# Editing a minibinder against threonylcarbamoyl-AMP synthase

The starting design is a 66-residue helical minibinder, and its target is threonylcarbamoyl-AMP synthase from a gammaproteobacterium.

Target sequence: MATHAASETIRACLRAGGVIAYPTEGVWGLGCLEGAEAAVMRILELKSRTVDKGLILLGTTAAQFDSVAVGLAAAVPEPDGNPVTWLVPHRGLVPFWIHGGSDKVALRLTRHPVVAELCESVGEPLVSTSANPAGAPPAMSEEEVREYFPSGLDAIVPGALGGASGPSRIVDLETGAVVRPA

Starting binder sequence: RKEAIIKVKNDPEYKKVKKNYKKIIKKLEKLRKEADPKKKKKLEKIIFEVKFAFKLYTNKMIRKAQ

Co-folded model of the target and the binder:
Amino acid sequence: MATHAASETIRACLRAGGVIAYPTEGVWGLGCLEGAEAAVMRILELKSRTVDKGLILLGTTAAQFDSVAVGLAAAVPEPDGNPVTWLVPHRGLVPFWIHGGSDKVALRLTRHPVVAELCESVGEPLVSTSANPAGAPPAMSEEEVREYFPSGLDAIVPGALGGASGPSRIVDLETGAVVRPA
Amino acid sequence: RKEAIIKVKNDPEYKKVKKNYKKIIKKLEKLRKEADPKKKKKLEKIIFEVKFAFKLYTNKMIRKAQ
């Protein structure tokens, strides 16, 4: 667990447009603030990922998604132990570098304590994608994060994975269709 | 690293590419501002891709100068 001083350091890093790595329920993720275009570009470069694949927004309350999924944020189901990423119409309320040209944005509610502390500290959802270069499996430990990304990260937030067996499944909120199984 | 950044910033070929990049972005942003919604969507993608390509080019030049 980060101390109060360490939490302020991460908050300042994110607000300055920094890129962080942090643990989630199943895998380690890379993240930044939604509005940080340059940080998103750095994440894409680190991963060798194209923008068209889109990124996830992680939040801790449905209300945090009000600005990106107007009228639909309340419909995002509460977490029930296994993480789910929901595809939701964004209707132009999300920057291009988050949705990648899709009509949908990927949203996930989480109760992971590290993520909750980060989201509460900055007052908004975090950008999220698995911490791995394209074609490699997601990092499952801080050591693997450091091996994949020996440079290019502004901070690595300490913590443990949350006990899920892997990345979240992806489900279309409106149709219920499973886009990616767990 | 710092020396490599300075070398790249002062390189005449890099300066020419950067100048052209700035002209292209300015023109694309103007087109996006005036475009209908369908064209705006296409232009947003193009603008992001041009910015990203220039970022990658700059980083490649810095690595070569190290």
């Amino acid at each position: 667990m980060a101390t109060h001083a360490a939490s302020e350091t991460i908050r300042a890093c994110l607000r300055a447009g920094g890129v962080i790595a942090y643990p989630t329920e199943g895998v380690w993720g890379l993240g930044c603030l939604e509005g940080a275009e340059a940080a998103v570009m750095r994440i894409l470069e680190l991963k060798s990922r194209t923008v068209d694949k889109g990124l996830i927004l992680l939040g801790t309350t449905a209300a945090q998604f009000d600005s990106v999924a107007v009228g639909l944020a309340a419909a995002v189901p509460e977490p029930d132990g296994n993480p789910v990423t929901w595809l939701v119409p964004h209707r132009g309320l999300v920057p291009f570098w988050i949705h990648g040209g899709s009509d949908k944005v990927a949203l996930r509610l989480t109760r992971h304590p590290v993520v909750a502390e980060l989201c509460e500290s900055v007052g908004e959802p975090l950008v999220s994608t698995s911490a791995n270069p394209a074609g490699a499996p997601p990092a499952m430990s801080e050591e693997e994060v450091r091996e994949y990304f020996p440079s290019g990260l502004d901070a690595i937030v300490p913590g443990a994975l949350g006990g899920a067996s892997g990345p979240s499944r992806i489900v279309d909120l409106e149709t219920g269709a499973v886009v990616r199984p767990a | 690293r710092k020396e490599a950044i300075i070398k790249v910033k002062n390189d005449p070929e890099y300066k020419k590419v950067k100048k052209n990049y700035k002209k292209i972005i300015k023109k694309l942003e103007k087109l996006r501002k005036e475009a209908d919604p369908k064209k705006k969507k296409k232009l947003e993608k193009i603008i992001f891709e041009v910015k990203f390509a220039f970022k990658l080019y700059t980083n490649k030049m810095i690595r070569k100068a190290q």

The binder rests its third helix against the target. Its F48 nestles among the target's E37, M41, L44, V51, F96 and W97, while its F52 covers M41, L44 and E45. Three binder lysines surround this pair: K45 lies on the target's F96, K51 touches M41 and forms a salt bridge with E37, and K55 lies across M41 and R42. Farther along, the binder's L56 leans on the target's E45, and its N59 hydrogen bonds to that same glutamate.

All structures and binding changes here come from computer predictions, not lab measurements. Each trial edits the working design, meaning the best so far, and is compared with it. Edits always name binder residues.

Trial 1. E44->D gives a predicted gain. The glutamate only grazes the target's F96, whereas the aspartate settles against it. Both carry a negative charge, so the benefit probably comes from the fit of a shorter, less flexible side chain beside the ring. D44 enters the working design.

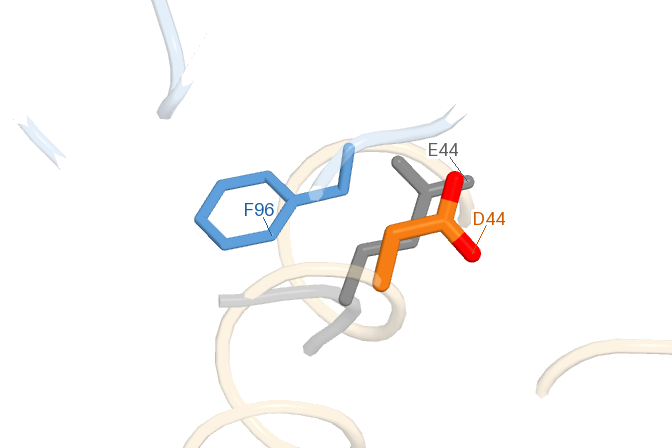
E44->D beside the target's F96, with the old side chain in gray, the new one in orange and target residues in blue. Only one of the repeated predictions is pictured each time, with dashes for its possible hydrogen bonds; the text follows the consensus of the predictions, so the two can differ.

Trial 2. K51->W sends computed binding sharply down. The lysine pairs with the target's E37 and lays its chain along M41, while the variant has no reliable placement on the target. Tryptophan cannot make the salt bridge, and its broad ring may be hard to accommodate here. The binder keeps K51.

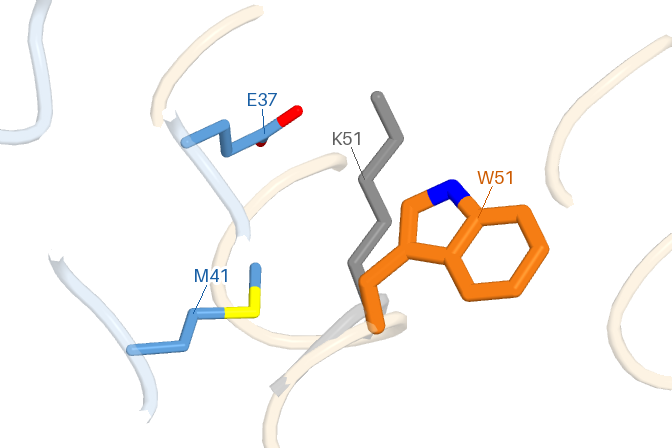
K51->W overlaid on the earlier design's pose, with the target's E37 and M41.

Trial 3. F52->R is predicted to be strongly deleterious. The binder's F52 covers the target's M41 and L44, and with arginine in its place the binding pose becomes uncertain. A charged group is likely a poor substitute for a ring on these two greasy side chains, even with the target's E45 nearby. The edit is dropped.

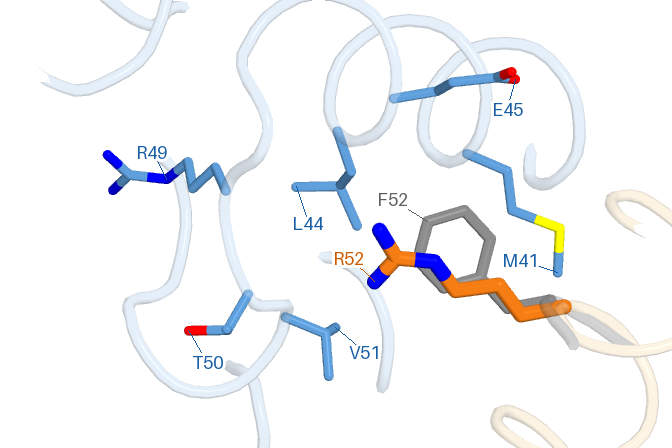
F52->R shown with target residues including M41, L44 and E45.

Trial 4. F48->I + F52->Q + N59->R brings a large predicted loss. No convincing complex emerges. The edits remove both rings from the hydrophobic patch around the target's M41 and L44, and replace the asparagine that hydrogen bonds to its E45. Lost nonpolar packing is a plausible cause, though the three effects cannot be separated. None is kept.

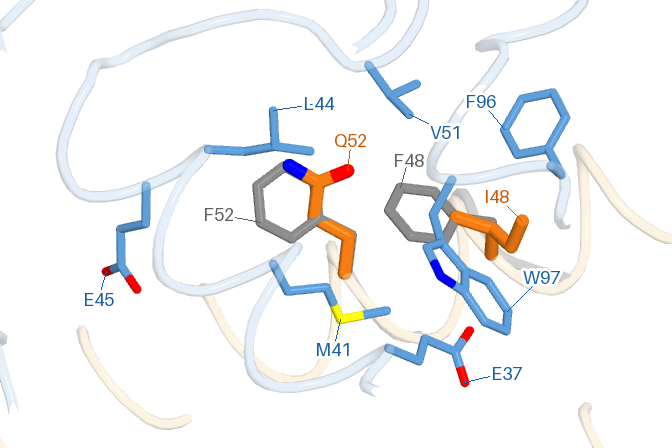
F48->I and F52->Q overlaid on the earlier pose, with target residues including M41, L44, F96 and W97.

Trial 5. With F48->Y, computed binding drops steeply. The only addition is a hydroxyl group, yet the binder no longer docks with any certainty. Its phenylalanine sits in a mostly nonpolar pocket lined by the target's M41, L44, V51, F96 and W97. That pocket may lack either room for the hydroxyl or a hydrogen bond partner for it. F48 stays.

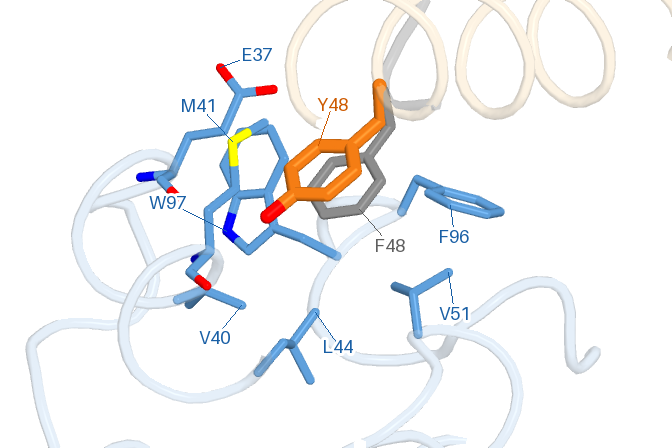
F48->Y overlaid on the earlier pose, among the target's E37, M41, L44, V51, F96 and W97.

Trial 6. K55->F produces a large predicted gain. The lysine lies on the target's M41 and R42, and phenylalanine keeps both contacts while also reaching E45. A flat ring can cover methionine and the carbon stretches of the two charged residues. The swap also removes a positive charge from beside the target's R42, which may help. F55 is carried forward.

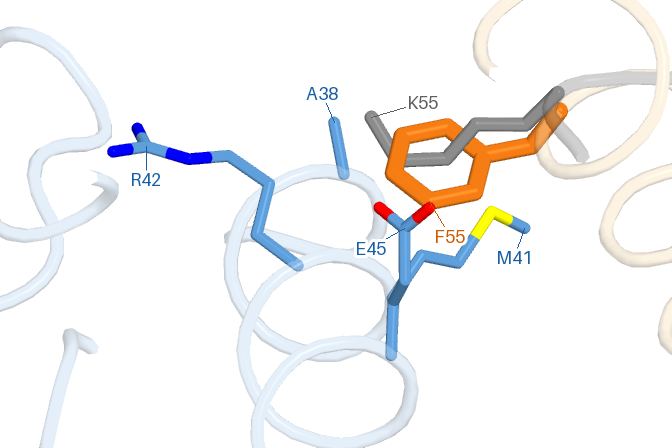
K55->F with the target's A38, M41, R42 and E45.

Trial 7. K45->R + A53->P + N59->S is predicted to be beneficial. Like the lysine before it, the binder's R45 rests on the target's F96, but it adds a salt bridge with D52 and a hydrogen bond to the backbone of G100. Arginine's branched tip is well suited to holding several partners at once. The binder's S59 preserves the hydrogen bond to the target's E45, and position 53 makes no lasting contact before or after. Elsewhere, the binder's K51 comes off the target's M41.

The arginine is the likeliest source of the improvement, but it is not tested alone, and nothing here shows that proline, usually awkward in a helix, helps. All three edits join the working design.

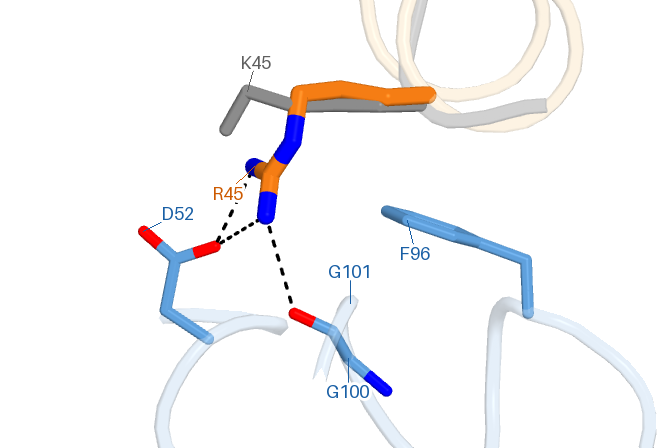
K45->R with the target's D52, F96, G100 and G101.

Trial 8. Computed binding goes down sharply with F55->L. Leucine holds on to the target's M41 but lets go of R42 and E45, and renewed contact between the binder's K51 and M41 does not make up for it. Being hydrophobic is apparently not enough at this position. The ring's breadth and reach seem to matter, and F55 remains.

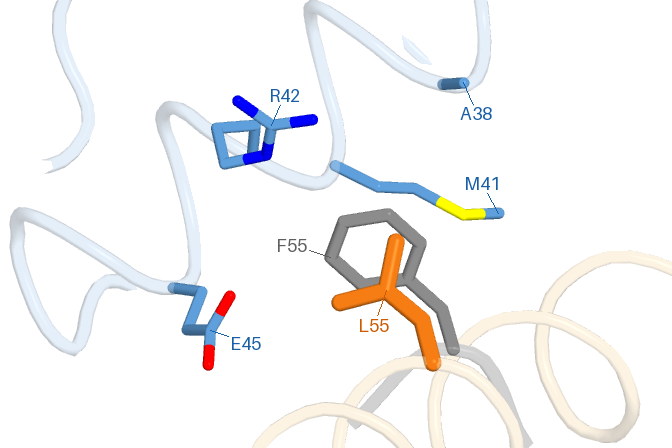
F55->L with the target's A38, M41, R42 and E45.

Trial 9. K41->Y + F48->D + L56->Y results in a large predicted loss. In the working design, the binder's K41 forms a salt bridge with the target's D103, its F48 fills the nonpolar pocket, and its L56 touches E45. The variant finds no dependable pose. Burying an aspartate in that pocket should be costly, although either tyrosine could contribute too. The set is discarded.

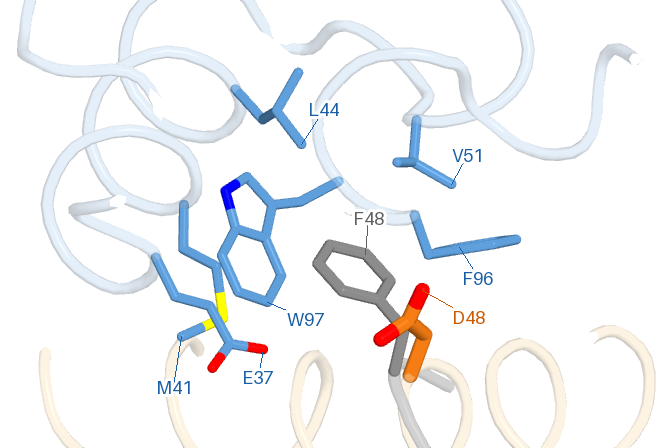
F48->D overlaid on the earlier pose, with target residues including M41, V51, F96 and W97.

Trial 10. K41->H + R45->N + K51->M is predicted to be highly deleterious. The three original residues form salt bridges with the target's D103, D52 and E37, respectively. Their replacements are all largely or wholly uncharged, and the binder's placement becomes unclear. Since the phenylalanines are untouched, this suggests that the hydrophobic center needs support from the surrounding charge pairs, without revealing which matters most. The working design is unchanged.

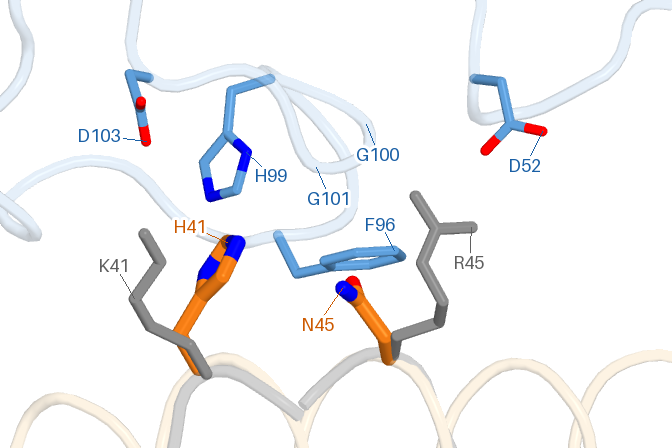
R45->N and K41->H overlaid on the earlier pose, with target residues including D52, F96, G100 and D103.

Trial 11. For F48->N + F52->W + S59->N, computed binding falls a long way. There is no trustworthy pose from which to read new contacts. Asparagine at binder position 59 has already bonded to the target's E45 in earlier designs, so suspicion falls on the other two edits. One puts a small polar group in the pocket, and the other puts a bulkier ring over the target's M41 and L44. All three are set aside.

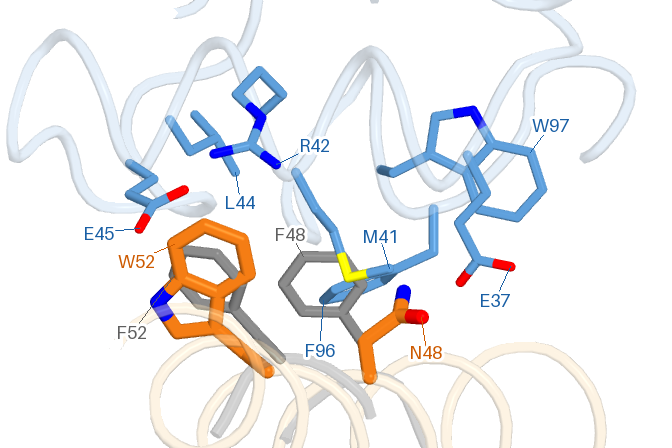
F48->N and F52->W overlaid on the earlier pose, with target residues including M41, L44, F96 and W97.

Trial 12. K16->L + D44->E + R45->K gives a predicted loss. Position 16, on the binder's second helix, has no consistent target contact with either side chain. The other two edits restore starting residues, and the earlier contacts return: the glutamate only brushes the target's F96, and the lysine rests on F96 without engaging D52 or G100. This fits the gains predicted in trials 1 and 7, so D44 and R45 stay, along with K16.

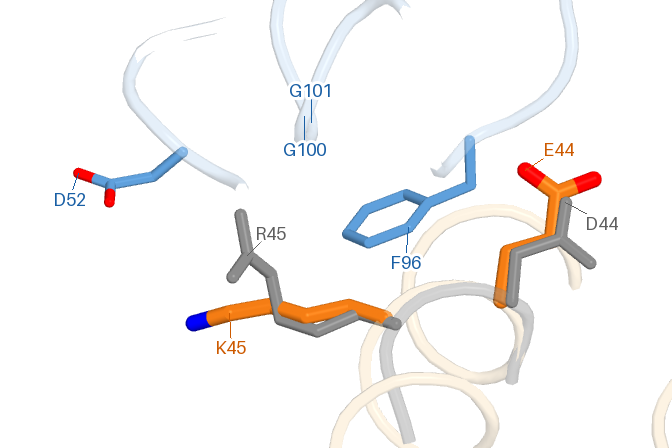
R45->K and D44->E with the target's D52, F96, G100 and G101.

Trial 13. R63->Y is predicted to be neutral. The binder's R63, near the end of the third helix, forms a salt bridge with the target's E45, while tyrosine makes no sustained contact. A peripheral charge pair may be worth little because water competes for both partners, and the binder's S59 already supplies a hydrogen bond to E45. The working design retains R63.

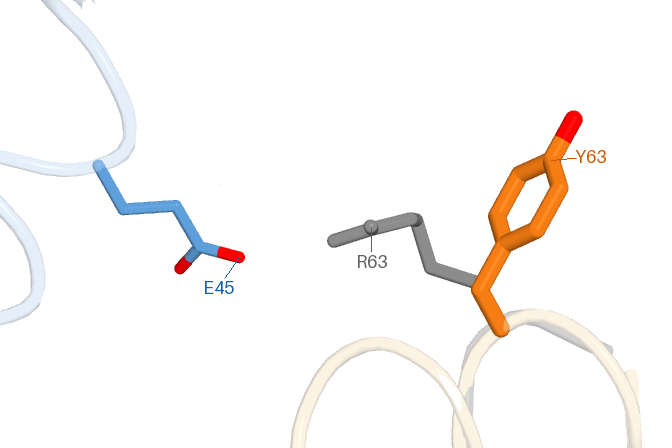
R63->Y with the target's E45.

Trial 14. F48->W + F55->M + L56->E leads to a large predicted loss. The binder still docks, and its W48 touches the target's M41, V51, F96 and W97 as before, plus L44. The binder's K51 also regains M41. However, its M55 loses the target's R42, and its E56 hardly meets E45, a residue of like charge.

Giving up the ring at 55 echoes trial 8, and repulsion at 56 could add to the cost. Whether tryptophan alone would suit the pocket remains open. None of the edits is adopted.

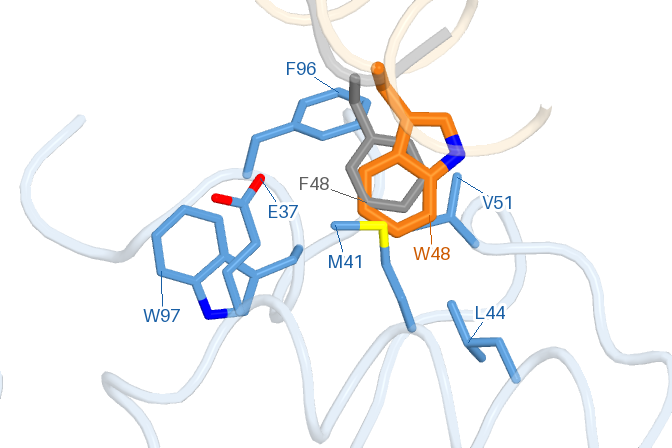
F48->W among the target's E37, M41, L44, V51, F96 and W97.

Trial 15. Computed binding goes down with R45->K + K51->R + R63->L. Lysine at binder position 45 again keeps the target's F96 but loses D52 and G100. Arginine at 51 only skims the target's E37 and M41, without the lysine's salt bridge, and leucine at 63 gives up the bridge to E45. Trial 13 suggests that last bridge is dispensable, which points toward the two swaps that preserve charge. Lysine and arginine do not appear interchangeable at these sites, and the edits are dropped.

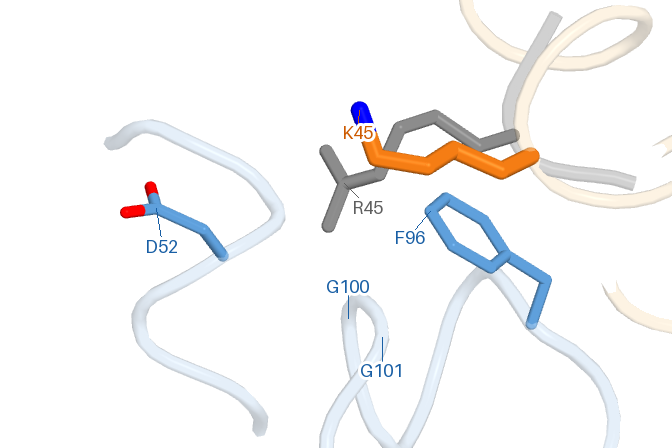
R45->K with the target's D52, F96, G100 and G101.

Trial 16. R63->K leaves computed binding essentially unchanged. Lysine takes over the salt bridge with the target's E45. With similar predictions for arginine, lysine and tyrosine, this position looks tolerant whether or not the bridge forms. R63 stays in place.

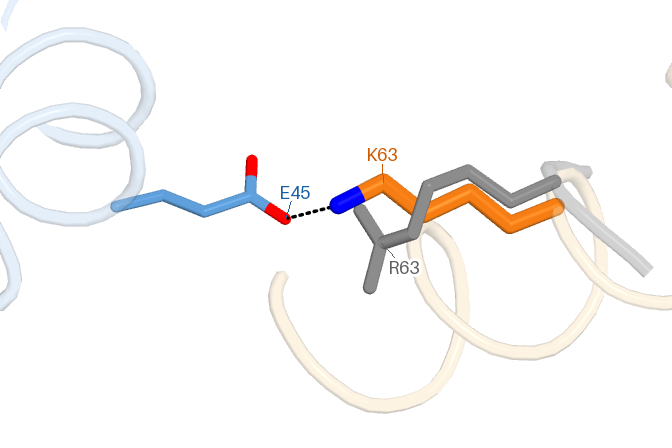
R63->K with the target's E45.

Trial 17. D44->N + R45->L + F48->T is predicted to be severely deleterious. All three original residues touch the target's F96, and the variant has no well-defined binding pose. Leucine cannot reproduce arginine's polar bonds to the target's D52 and G100, and threonine is probably too small to fill the pocket. The effect of neutralizing the binder's D44 cannot be picked out. Nothing is carried forward.

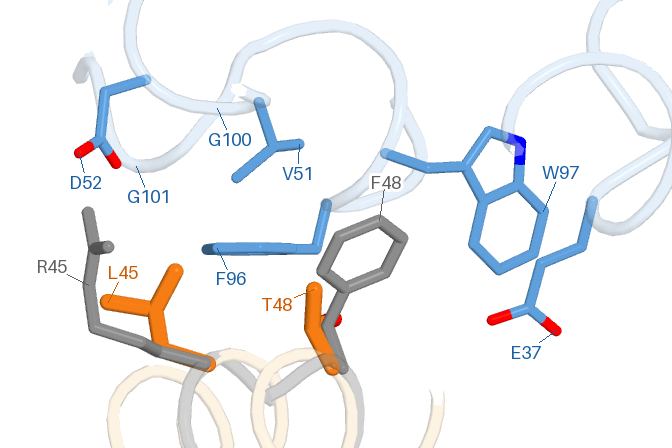
F48->T and R45->L overlaid on the earlier pose, with target residues including V51, D52, F96, W97 and G100.

Trial 18. D44->F + F48->M + K51->Q brings a steep predicted loss. The edits put a bulky ring where aspartate fits against the target's F96, a flexible chain in the pocket, and a neutral amide in place of E37's salt bridge partner. Any of these could unsettle the interface, and the resulting pose is too uncertain to say which does. The working design stands.

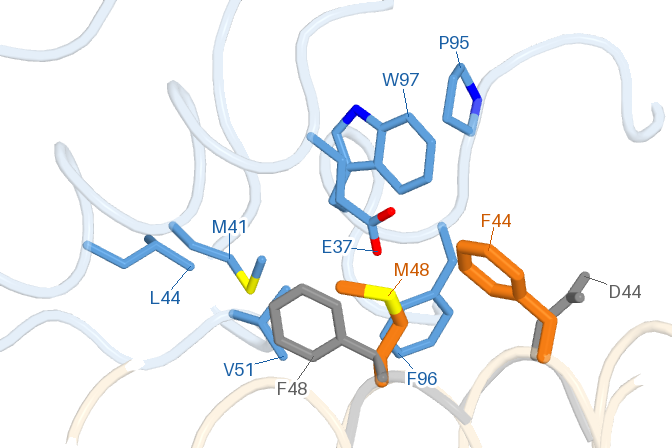
F48->M and D44->F overlaid on the earlier pose, with target residues including M41, V51, F96 and W97.

The best design overall is the one from trial 7, which carries E44->D + K45->R + A53->P + K55->F + N59->S. Its interface is modelled with confidence, and its predicted binding is much better than that of the starting design.

Final binder sequence: RKEAIIKVKNDPEYKKVKKNYKKIIKKLEKLRKEADPKKKKKLDRIIFEVKFPFFLYTSKMIRKAQ

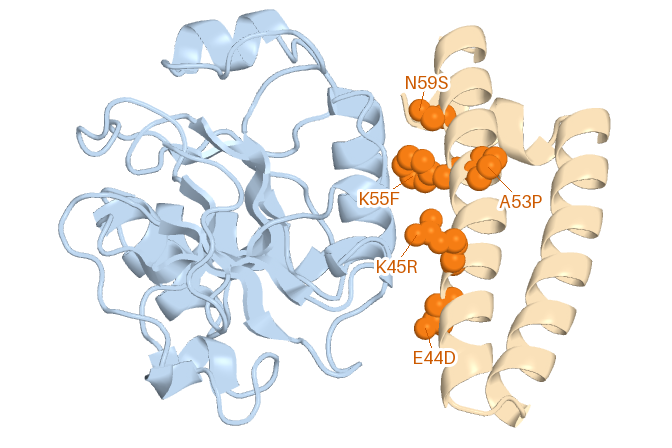
The whole final complex, with the target in pale blue, the binder in pale orange and side chains that differ from the start as orange spheres.

For this target, the predictions favor a helix with three phenylalanines gathered around the target's M41. The binder's F48 fills the pocket that M41 forms with V51, F96 and W97, its F52 covers M41 and L44, and its F55 spans M41, R42 and E45.

Around that center, they favor positive side chains that reach the target's acids. Arginine is preferred at binder position 45, where it engages D52, F96 and the G100 backbone together. Lysines at 51 and 41 pair with the target's E37 and D103, although the evidence for 41 comes only from combined edits. A short aspartate suits position 44, beside the target's F96. Near the target's E45, leucine at 56 provides packing, serine or asparagine at 59 supplies a hydrogen bond, and position 63 has room to vary.

The clearest things to avoid, according to the predictions, are a hydroxyl on the ring at 48, arginine at 52, leucine at 55 and tryptophan at 51. Combined edits also argue against small or polar residues at 48, a negative charge at 56, and removing the positive charges at 41, 45 and 51 together.